The target is a thioesterase from Flavobacteriales, or possibly one domain of it. Its binding site spans helices, strands and loops, mixing greasy side chains with polar and charged ones.

Target sequence: MFTKEFDIRWSDLDANRHLANSAFINFMSHTRMAYLIENGFGQKEMAKYNIGPVIFYEHIFYFREVLQGKPIKVSFEVGGVSEDGSLFKFVHNFYDSNGKNLATCDMLGCWMDLKERKMTTFPKELNHVLENAPKSADFKILTKEDTRAFGKLPKDLD

Starting minibinder: GDAELADFLRRAKAAIAEVADPDQRAYLLRLAEALIEFAKENDGGVFSITQPFEDKAGDQSVLNLTLTVAPRDDN

A model of the two together, with the target as the first chain:
């Protein structure tokens, strides 16, 4: 499992002394970039390859209140990739010091070529970046259908 | 519409100005400009860029920019 540990500072809290929604985004973004840097695909490499991520949606589920106190851990996991590597699903789980799952976030996105300004296949020499990452329990091979709703899929009535 | 794309670029440039590293600023601007063209080829949707950065005061922060491609006349 890849995780980063964060102390919760008073500046990370909202008016009710709970971890602010913006702090969840901050912690998972830094955790994701730390993984990418450790695996040779940080901002410098993204710039070299003229590639960048585009996020279509994020789903955050808050299971437990997060208060100032002991540090929390935030994971980086891969929940899916498409066959050509153009699509990705990243998963972040938030844990307290006792291992209780505080929150989870799924995000679906794609890689964009910054020169062509279109969705791009992922460079084959970088396949290890996502292949070496821990997979979430619900890992799947993504298809274009997974992007259809951009976080809002219709649910038909019976 | 064009007004929302122009507003996105304006907001992106303002946010990118907070980034301390000039190489990262250049990359983020290319990313934002590419997203504008990427979004024009879609049937509508919401597209986001999320990137951590160190600001000019030395603090860790996150750039979060969202572009919405709306239906005609509802922009």
């Amino acid at each position: 499992m890849f995780t980063k540990e964060f102390d919760i500072r008073w500046s990370d809290l909202d008016a009710n002394r709970h971890l602010a929604n913006s702090a969840f985004i901050n912690f998972m973004s830094h955790t994701r970039m730390a993984y990418l840097i450790e695996n040779g695909f940080g901002q410098k490499e993204m710039a070299k390859y003229n590639i960048g991520p585009v996020i279509f949606y994020e789903h955050i589920f808050y299971f437990r209140e997060v208060l100032q106190g002991k540090p929390i851990k935030v994971s980086f996991e891969v929940g899916g990739v498409s066959e050509d590597g153009s699509l990705f699903k990243f998963v972040h789980n938030f844990y307290d010091s006792n291992g209780k799952n505080l929150a989870t976030c799924d995000m679906l996105g794609c890689w964009m070529d910054l020169k062509e300004r279109k969705m791009t296949t992922f460079p084959k020499e970088l396949n290890h970046v996502l292949e070496n990452a821990p997979k979430s329990a619900d890992f799947k091979i993504l298809t274009k259908e997974d992007t259809r709703a951009f976080g809002k899929l219709p649910k038909d009535l019976d | 519409g064009d007004a929302e794309l122009a507003d996105f670029l304006r907001r992106a440039k303002a946010a990118i100005a907070e980034v301390a590293d000039p190489d990262q600023r250049a990359y983020l601007l290319r990313l934002a400009e590419a997203l504008i063209e990427f979004a024009k080829e879609n049937d509508g949707g919401v597209f986001s860029i999320t990137q951590p950065f160190e600001d000019k005061a030395g603090d860790q922060s996150v750039l979060n920019l969202t572009l919405t491609v709306a239906p005609r006349d509802d922009n």

The binder meets this site mainly through its second helix and two strands. All structures and binding effects here come from computation and an interface score, not from experiment. Each mutant is built on, and compared with, the best design so far. Swapped residues belong to the binder, and their contact partners to the target.

## Position 35

What does L35R do to a helix leucine resting on target Val54? The mutant ranks far lower. No reliable bound structure emerges, probably because this greasy spot cannot accommodate a charge.

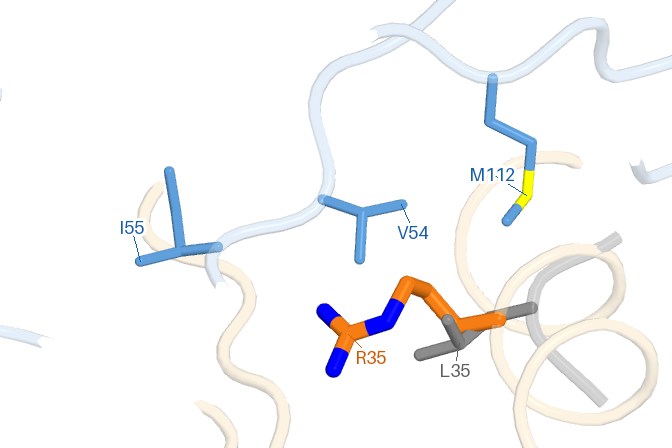
L35R near Val54, Ile55 and Met112, with the old side chain gray, the new one orange and target residues blue. These views use one predicted model apiece and draw its polar contacts as dashes; a bond that most other predictions lack is treated as absent in the text.

## Position 38

Phe38 lies against target Cys110, Met112, Lys118 and Met119; how does F38I fare? Predicted affinity falls sharply. Isoleucine keeps only Met112 and Lys118, apparently lacking the ring's reach.

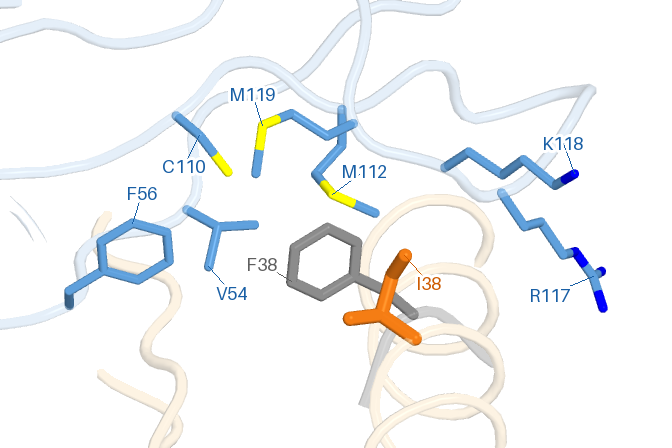
F38I beside Cys110, Met112, Lys118 and Met119.

## Position 50

Thr50, on the first strand, only grazes target Ile25, Ser29, Arg32 and Glu58. What follows from T50Q? The mutant is superior by the score and is carried forward. Glutamine hydrogen-bonds to Glu58, likely thanks to its greater length.

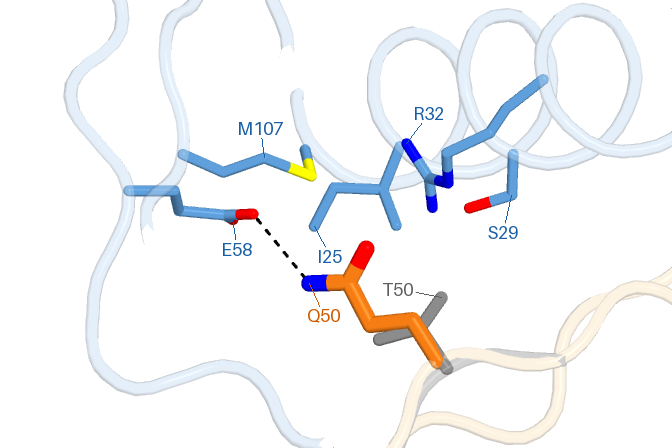
T50Q among Ile25, Ser29, Arg32 and Glu58.

## Position 38 again

How does F38Y affect the ring, which now also touches target Arg117? It is predicted to weaken binding. Tyrosine retains just Met112 and Lys118, suggesting that the hydroxyl pushes the ring out of place.

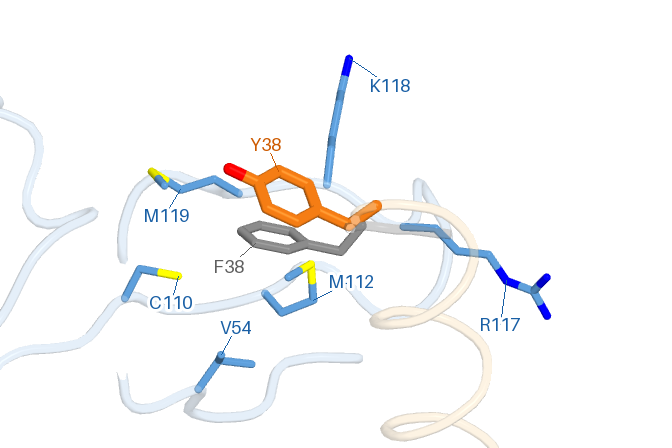
F38Y with Cys110, Met112, Arg117, Lys118 and Met119.

## Position 52

Pro52 nestles against target Ser29, His30 and Met33; what does P52H bring? This mutant ranks lower. Histidine touches only His30, and binder Ser61 loses its backbone hydrogen bond to that residue. Proline's compact ring probably fits better.

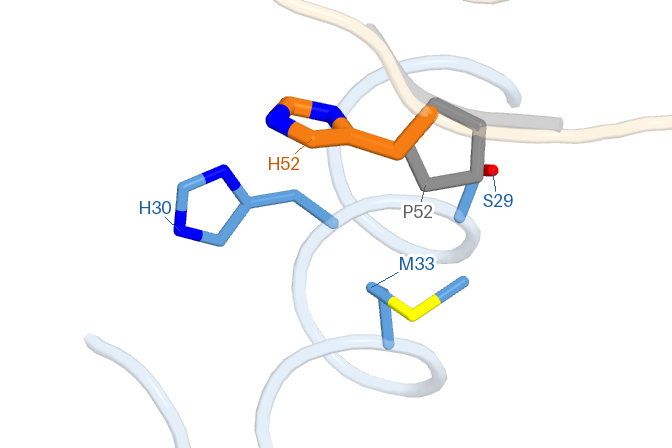
P52H facing Ser29, His30 and Met33.

## Position 34

What happens with A34N, where alanine meets target Met112, Leu114 and Arg117? Predicted affinity falls. Asparagine keeps all three and adds a hydrogen bond to Arg117, so the contacts leave the loss unexplained. Burying a larger, polar group may be costly.

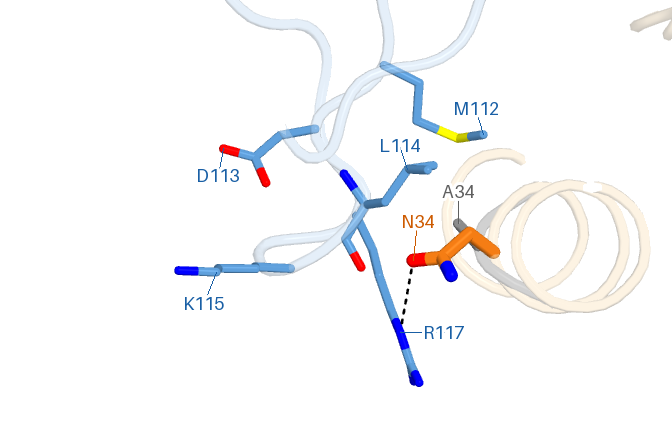
A34N near Met112, Leu114 and Arg117.

## Positions 5, 27, 47 and 60

Tyr27 touches target Gln43, Met46, Ala47 and Leu114 and hydrogen-bonds to Ile51's backbone. Phe47 covers Val54 and Phe56, Gln60 meets Asn26 and His30, and Leu5 has no steady partner. How do L5F, Y27W, F47Y and Q60E fare together?

They are predicted to be tolerated, with little change, and are not kept. Trp27 preserves the Ile51 bond and Tyr47 keeps both partners, while Glu60 loses a backbone bond to Asn26. The similar rings probably do similar jobs.

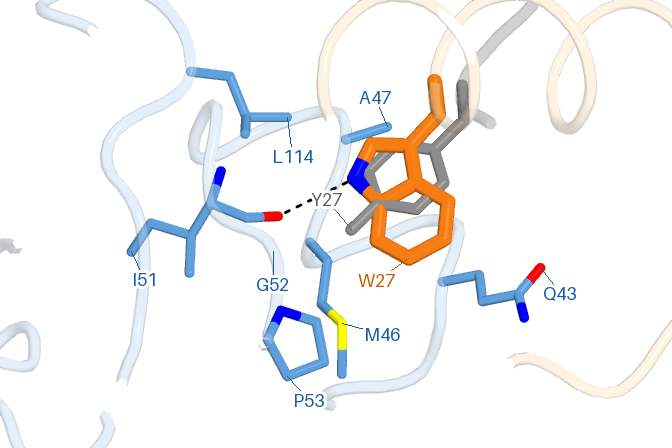
Y27W beside Met46, Ala47, Ile51 and Pro53.

## Positions 27, 35, 37 and 53

What about Y27R, L35H, E37Y and F53I? Besides Tyr27 and Leu35, these replace Glu37, which leans on target Arg117, and Phe53, which brushes His30. The mutant is far inferior by the score. Arg27 keeps only Ala47, and His35 puts a polar ring against Val54 and Met112. Either could be responsible.

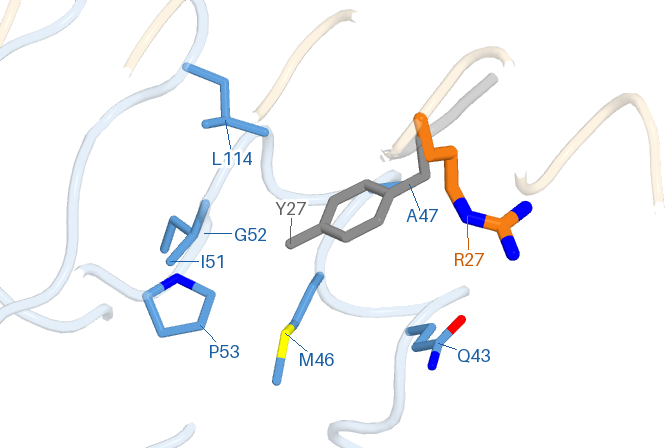
Y27R with Gln43, Met46, Ala47 and Ile51.

## Positions 34, 35, 38 and 50

A34L, L35W, F38D and Q50S alter three helix residues facing target Val54 and Met112, plus the glutamine bonded to Glu58. What results? The set is predicted to be severely damaging. The complex cannot be modelled confidently; crowding and a charge in place of Phe38 are plausible causes.

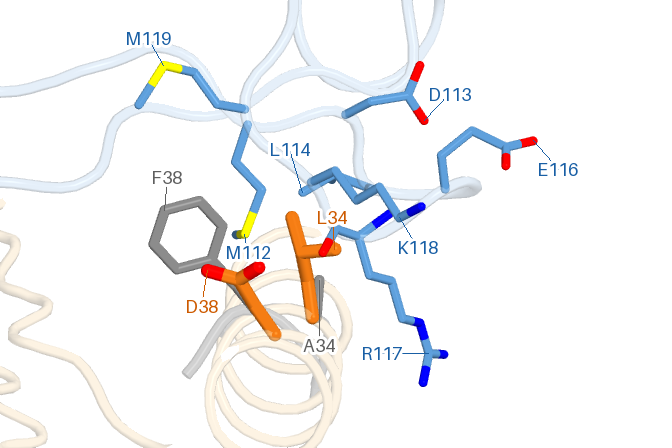
F38D and A34L laid onto the earlier design's pose, near Met112, Leu114 and Met119.

## Positions 34, 37, 49 and 60

Ala34 and Glu37 share target Arg117, Ile49 skims Pro53, and Gln60 meets Asn26 and His30. Where do A34Y, E37D, I49Y and Q60Y lead? This mutant ranks much lower. Its placement on the target is uncertain. Tyrosine may overfill alanine's space, though no swap is isolated.

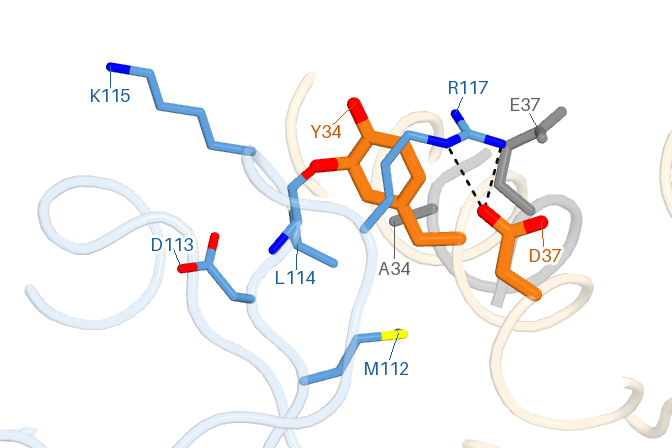
A34Y and E37D near Met112, Leu114 and Arg117.

## Position 27

What does Y27M alone do to the tyrosine lying between target Met46 and Leu114? Predicted affinity drops steeply. Methionine keeps Ala47 and Leu114 but loses Gln43, Met46 and the Ile51 hydrogen bond. A flexible, greasy chain seems a poor substitute for a ring with a donor.

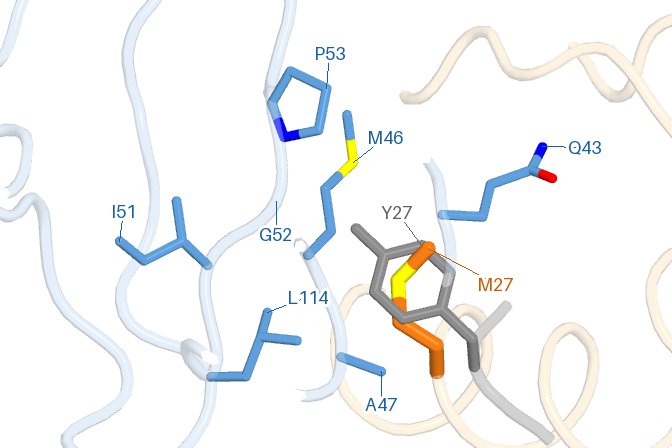
Y27M among Gln43, Met46, Ala47, Ile51 and Leu114.

## Positions 5, 48, 51 and 70

Ser48 pairs backbone to backbone with target Ile55, Gln51 hardly reaches Met33 and Pro53, and Leu5 and Ala70 lack steady partners. How do L5Y, S48T, Q51F and A70P perform?

They are predicted to strengthen binding, and all four join the best design so far. Phe51 settles against Met33, Gln43, Met46 and Pro53, while Thr48 keeps the pairing and adds packing on Ile55. Tyr5 and Pro70 make no steady contact. Extra buried greasy surface likely helps, though credit cannot be divided.

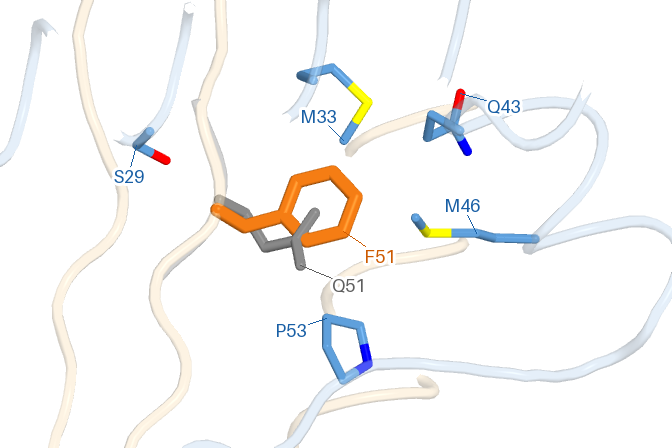
Q51F with Met33, Gln43, Met46 and Pro53.

## Positions 38, 44, 50 and 60

Gln50 now touches target Ile25 and bonds to Arg32 and Glu58, while Gly44 grazes Leu153. With Phe38 and Gln60 also replaced, what do F38H, G44W, Q50D and Q60T achieve?

The mutant is inferior by the score. Trp44 reaches Arg148 and Leu153, and Asp50 forms a salt bridge with Arg32 but sits near the like-charged Glu58. His38 keeps only Met112 and Lys118, and Thr60 loses the Asn26 bond. Repulsion and lost contacts may outweigh the gains.

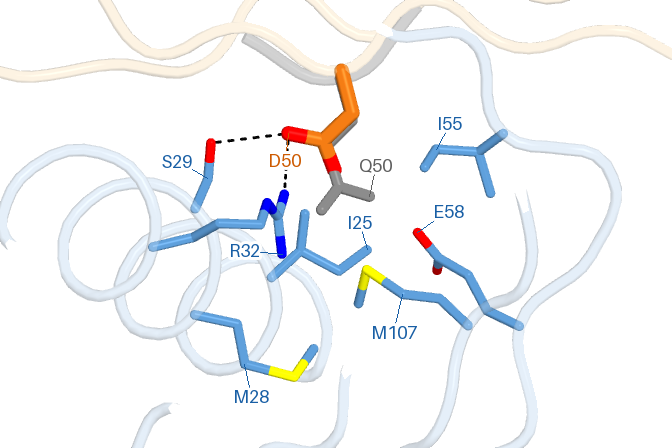
Q50D near Ser29, Arg32 and Glu58.

## Positions 27, 33, 64 and 71

Y27Q replaces the tyrosine bonded to target Ile51, while E33M, N64L and P71L change residues that just brush Arg117, Ile25 and Leu153, respectively. What is their joint effect? Binding is predicted to weaken greatly. Gln27 bonds to Gln43's backbone instead and loses Met46 and Leu114. Leu71 packs against Leu153, but the missing ring probably matters more.

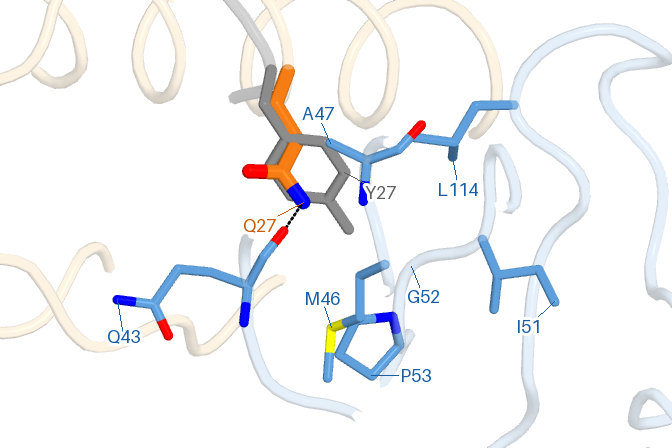
Y27Q beside Gln43, Ala47 and Ile51.

## Positions 27, 31, 33 and 48

Leu31 rests on target Gly52, next to Tyr27's partners; Glu33 skims Arg117, and Thr48 grips Ile55. How do Y27H, L31F, E33D and T48S rank? The mutant comes out far lower. His27 keeps tyrosine's contacts and Phe31 adds Pro53, Val54 and Leu114, so neither offers an obvious explanation. Ser48 loses its Ile55 packing, and the second strand's bonds to Asn26 and His30 disappear, perhaps because the binder shifts.

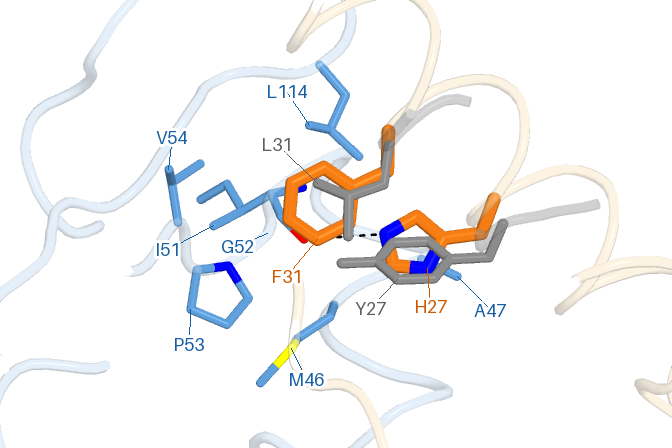
Y27H and L31F around Ile51, Gly52, Val54 and Leu114.

## Positions 37, 47, 50 and 68

What comes of E37W, F47M, Q50F and T68M, at residues touching target Arg117, Val54 and Phe56, Arg32 and Glu58, and Pro154, respectively? Predicted affinity falls. Three positions keep their partners, but Phe50 trades its hydrogen bonds for packing on Ile25, Ile55, Glu58 and Met107. Covering Glu58 without a polar partner may be unfavorable.

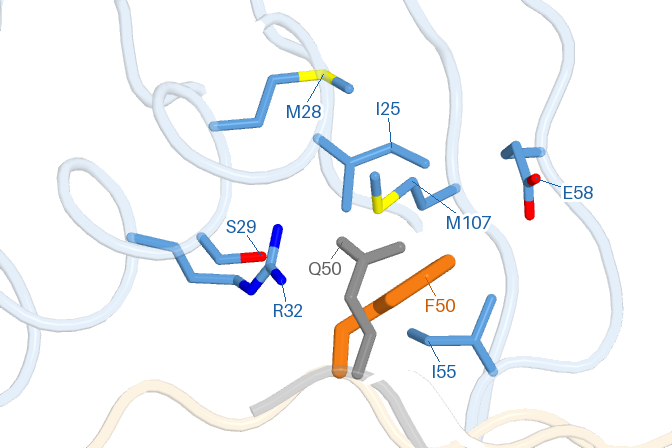
Q50F among Ile25, Ile55, Glu58 and Met107.

## Positions 27, 31, 47 and 51

Y27F, L31I, F47V and F51L change residues covering the target's Met46 and its strand from Ile51 to Phe56. How does this mutant compare? It ranks lower. Phe27 cannot bond to Ile51, Ile31 moves from Gly52 to Leu114, and Leu51 loses Met33 and Met46, although Val47 keeps its partners. Several losses probably add up.

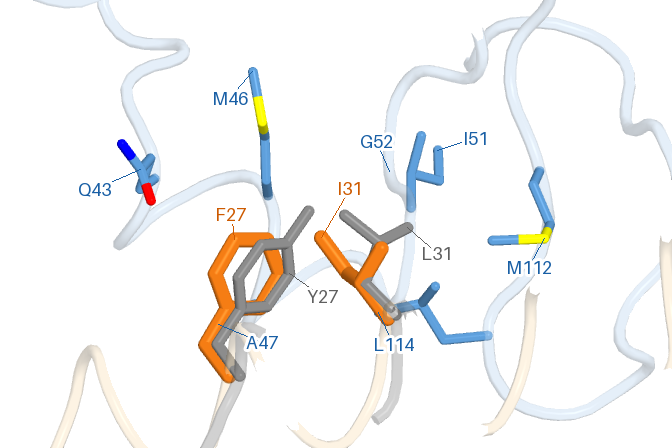
Y27F and L31I near Met46, Ile51, Gly52 and Leu114.

## Position 6

Ala6, in the first helix, has no steady target contact; what does A6R change? Predicted affinity holds about level, and the swap is not kept. Arginine also finds no partner, as expected away from the interface.

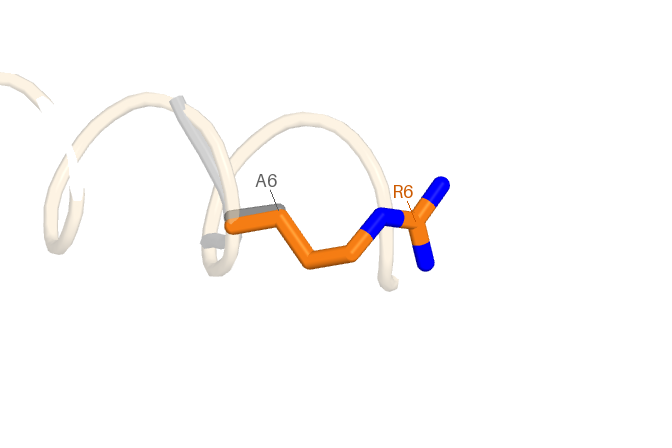
A6R, with no target residue close enough to draw.

## The overall best design

The best design combines T50Q with L5Y, S48T, Q51F and A70P. It ranks far higher than the start, with a confidently predicted interface.

Final sequence: GDAEYADFLRRAKAAIAEVADPDQRAYLLRLAEALIEFAKENDGGVFTIQFPFEDKAGDQSVLNLTLTVPPRDDN

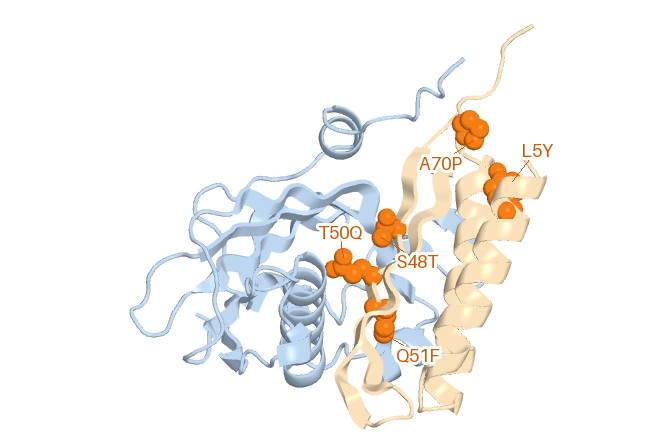
The final complex, with the target pale blue, the binder pale orange and side chains that differ from the start as orange spheres.

## What this target wants

On the binder's second helix, the predictions favor a large ring with a hydrogen-bond donor at 27, reaching target Ile51's backbone: tyrosine, or possibly tryptophan. They also favor small Ala34 against target Met112, greasy Leu35 against Val54, and an unsubstituted Phe38 ring reaching Cys110 and Met119.

On the first strand, they favor long, neutral, polar Gln50 between target Arg32 and Glu58, and compact Pro52 by His30. Thr48 on target Ile55 and aromatic Phe51 by Met33 and Met46 are supported only as part of a group.

The predictions argue against charge at 35, extra bulk at 34, nonaromatic residues at 27 and replacing Phe38, and less firmly against an acid or a greasy ring beside target Glu58.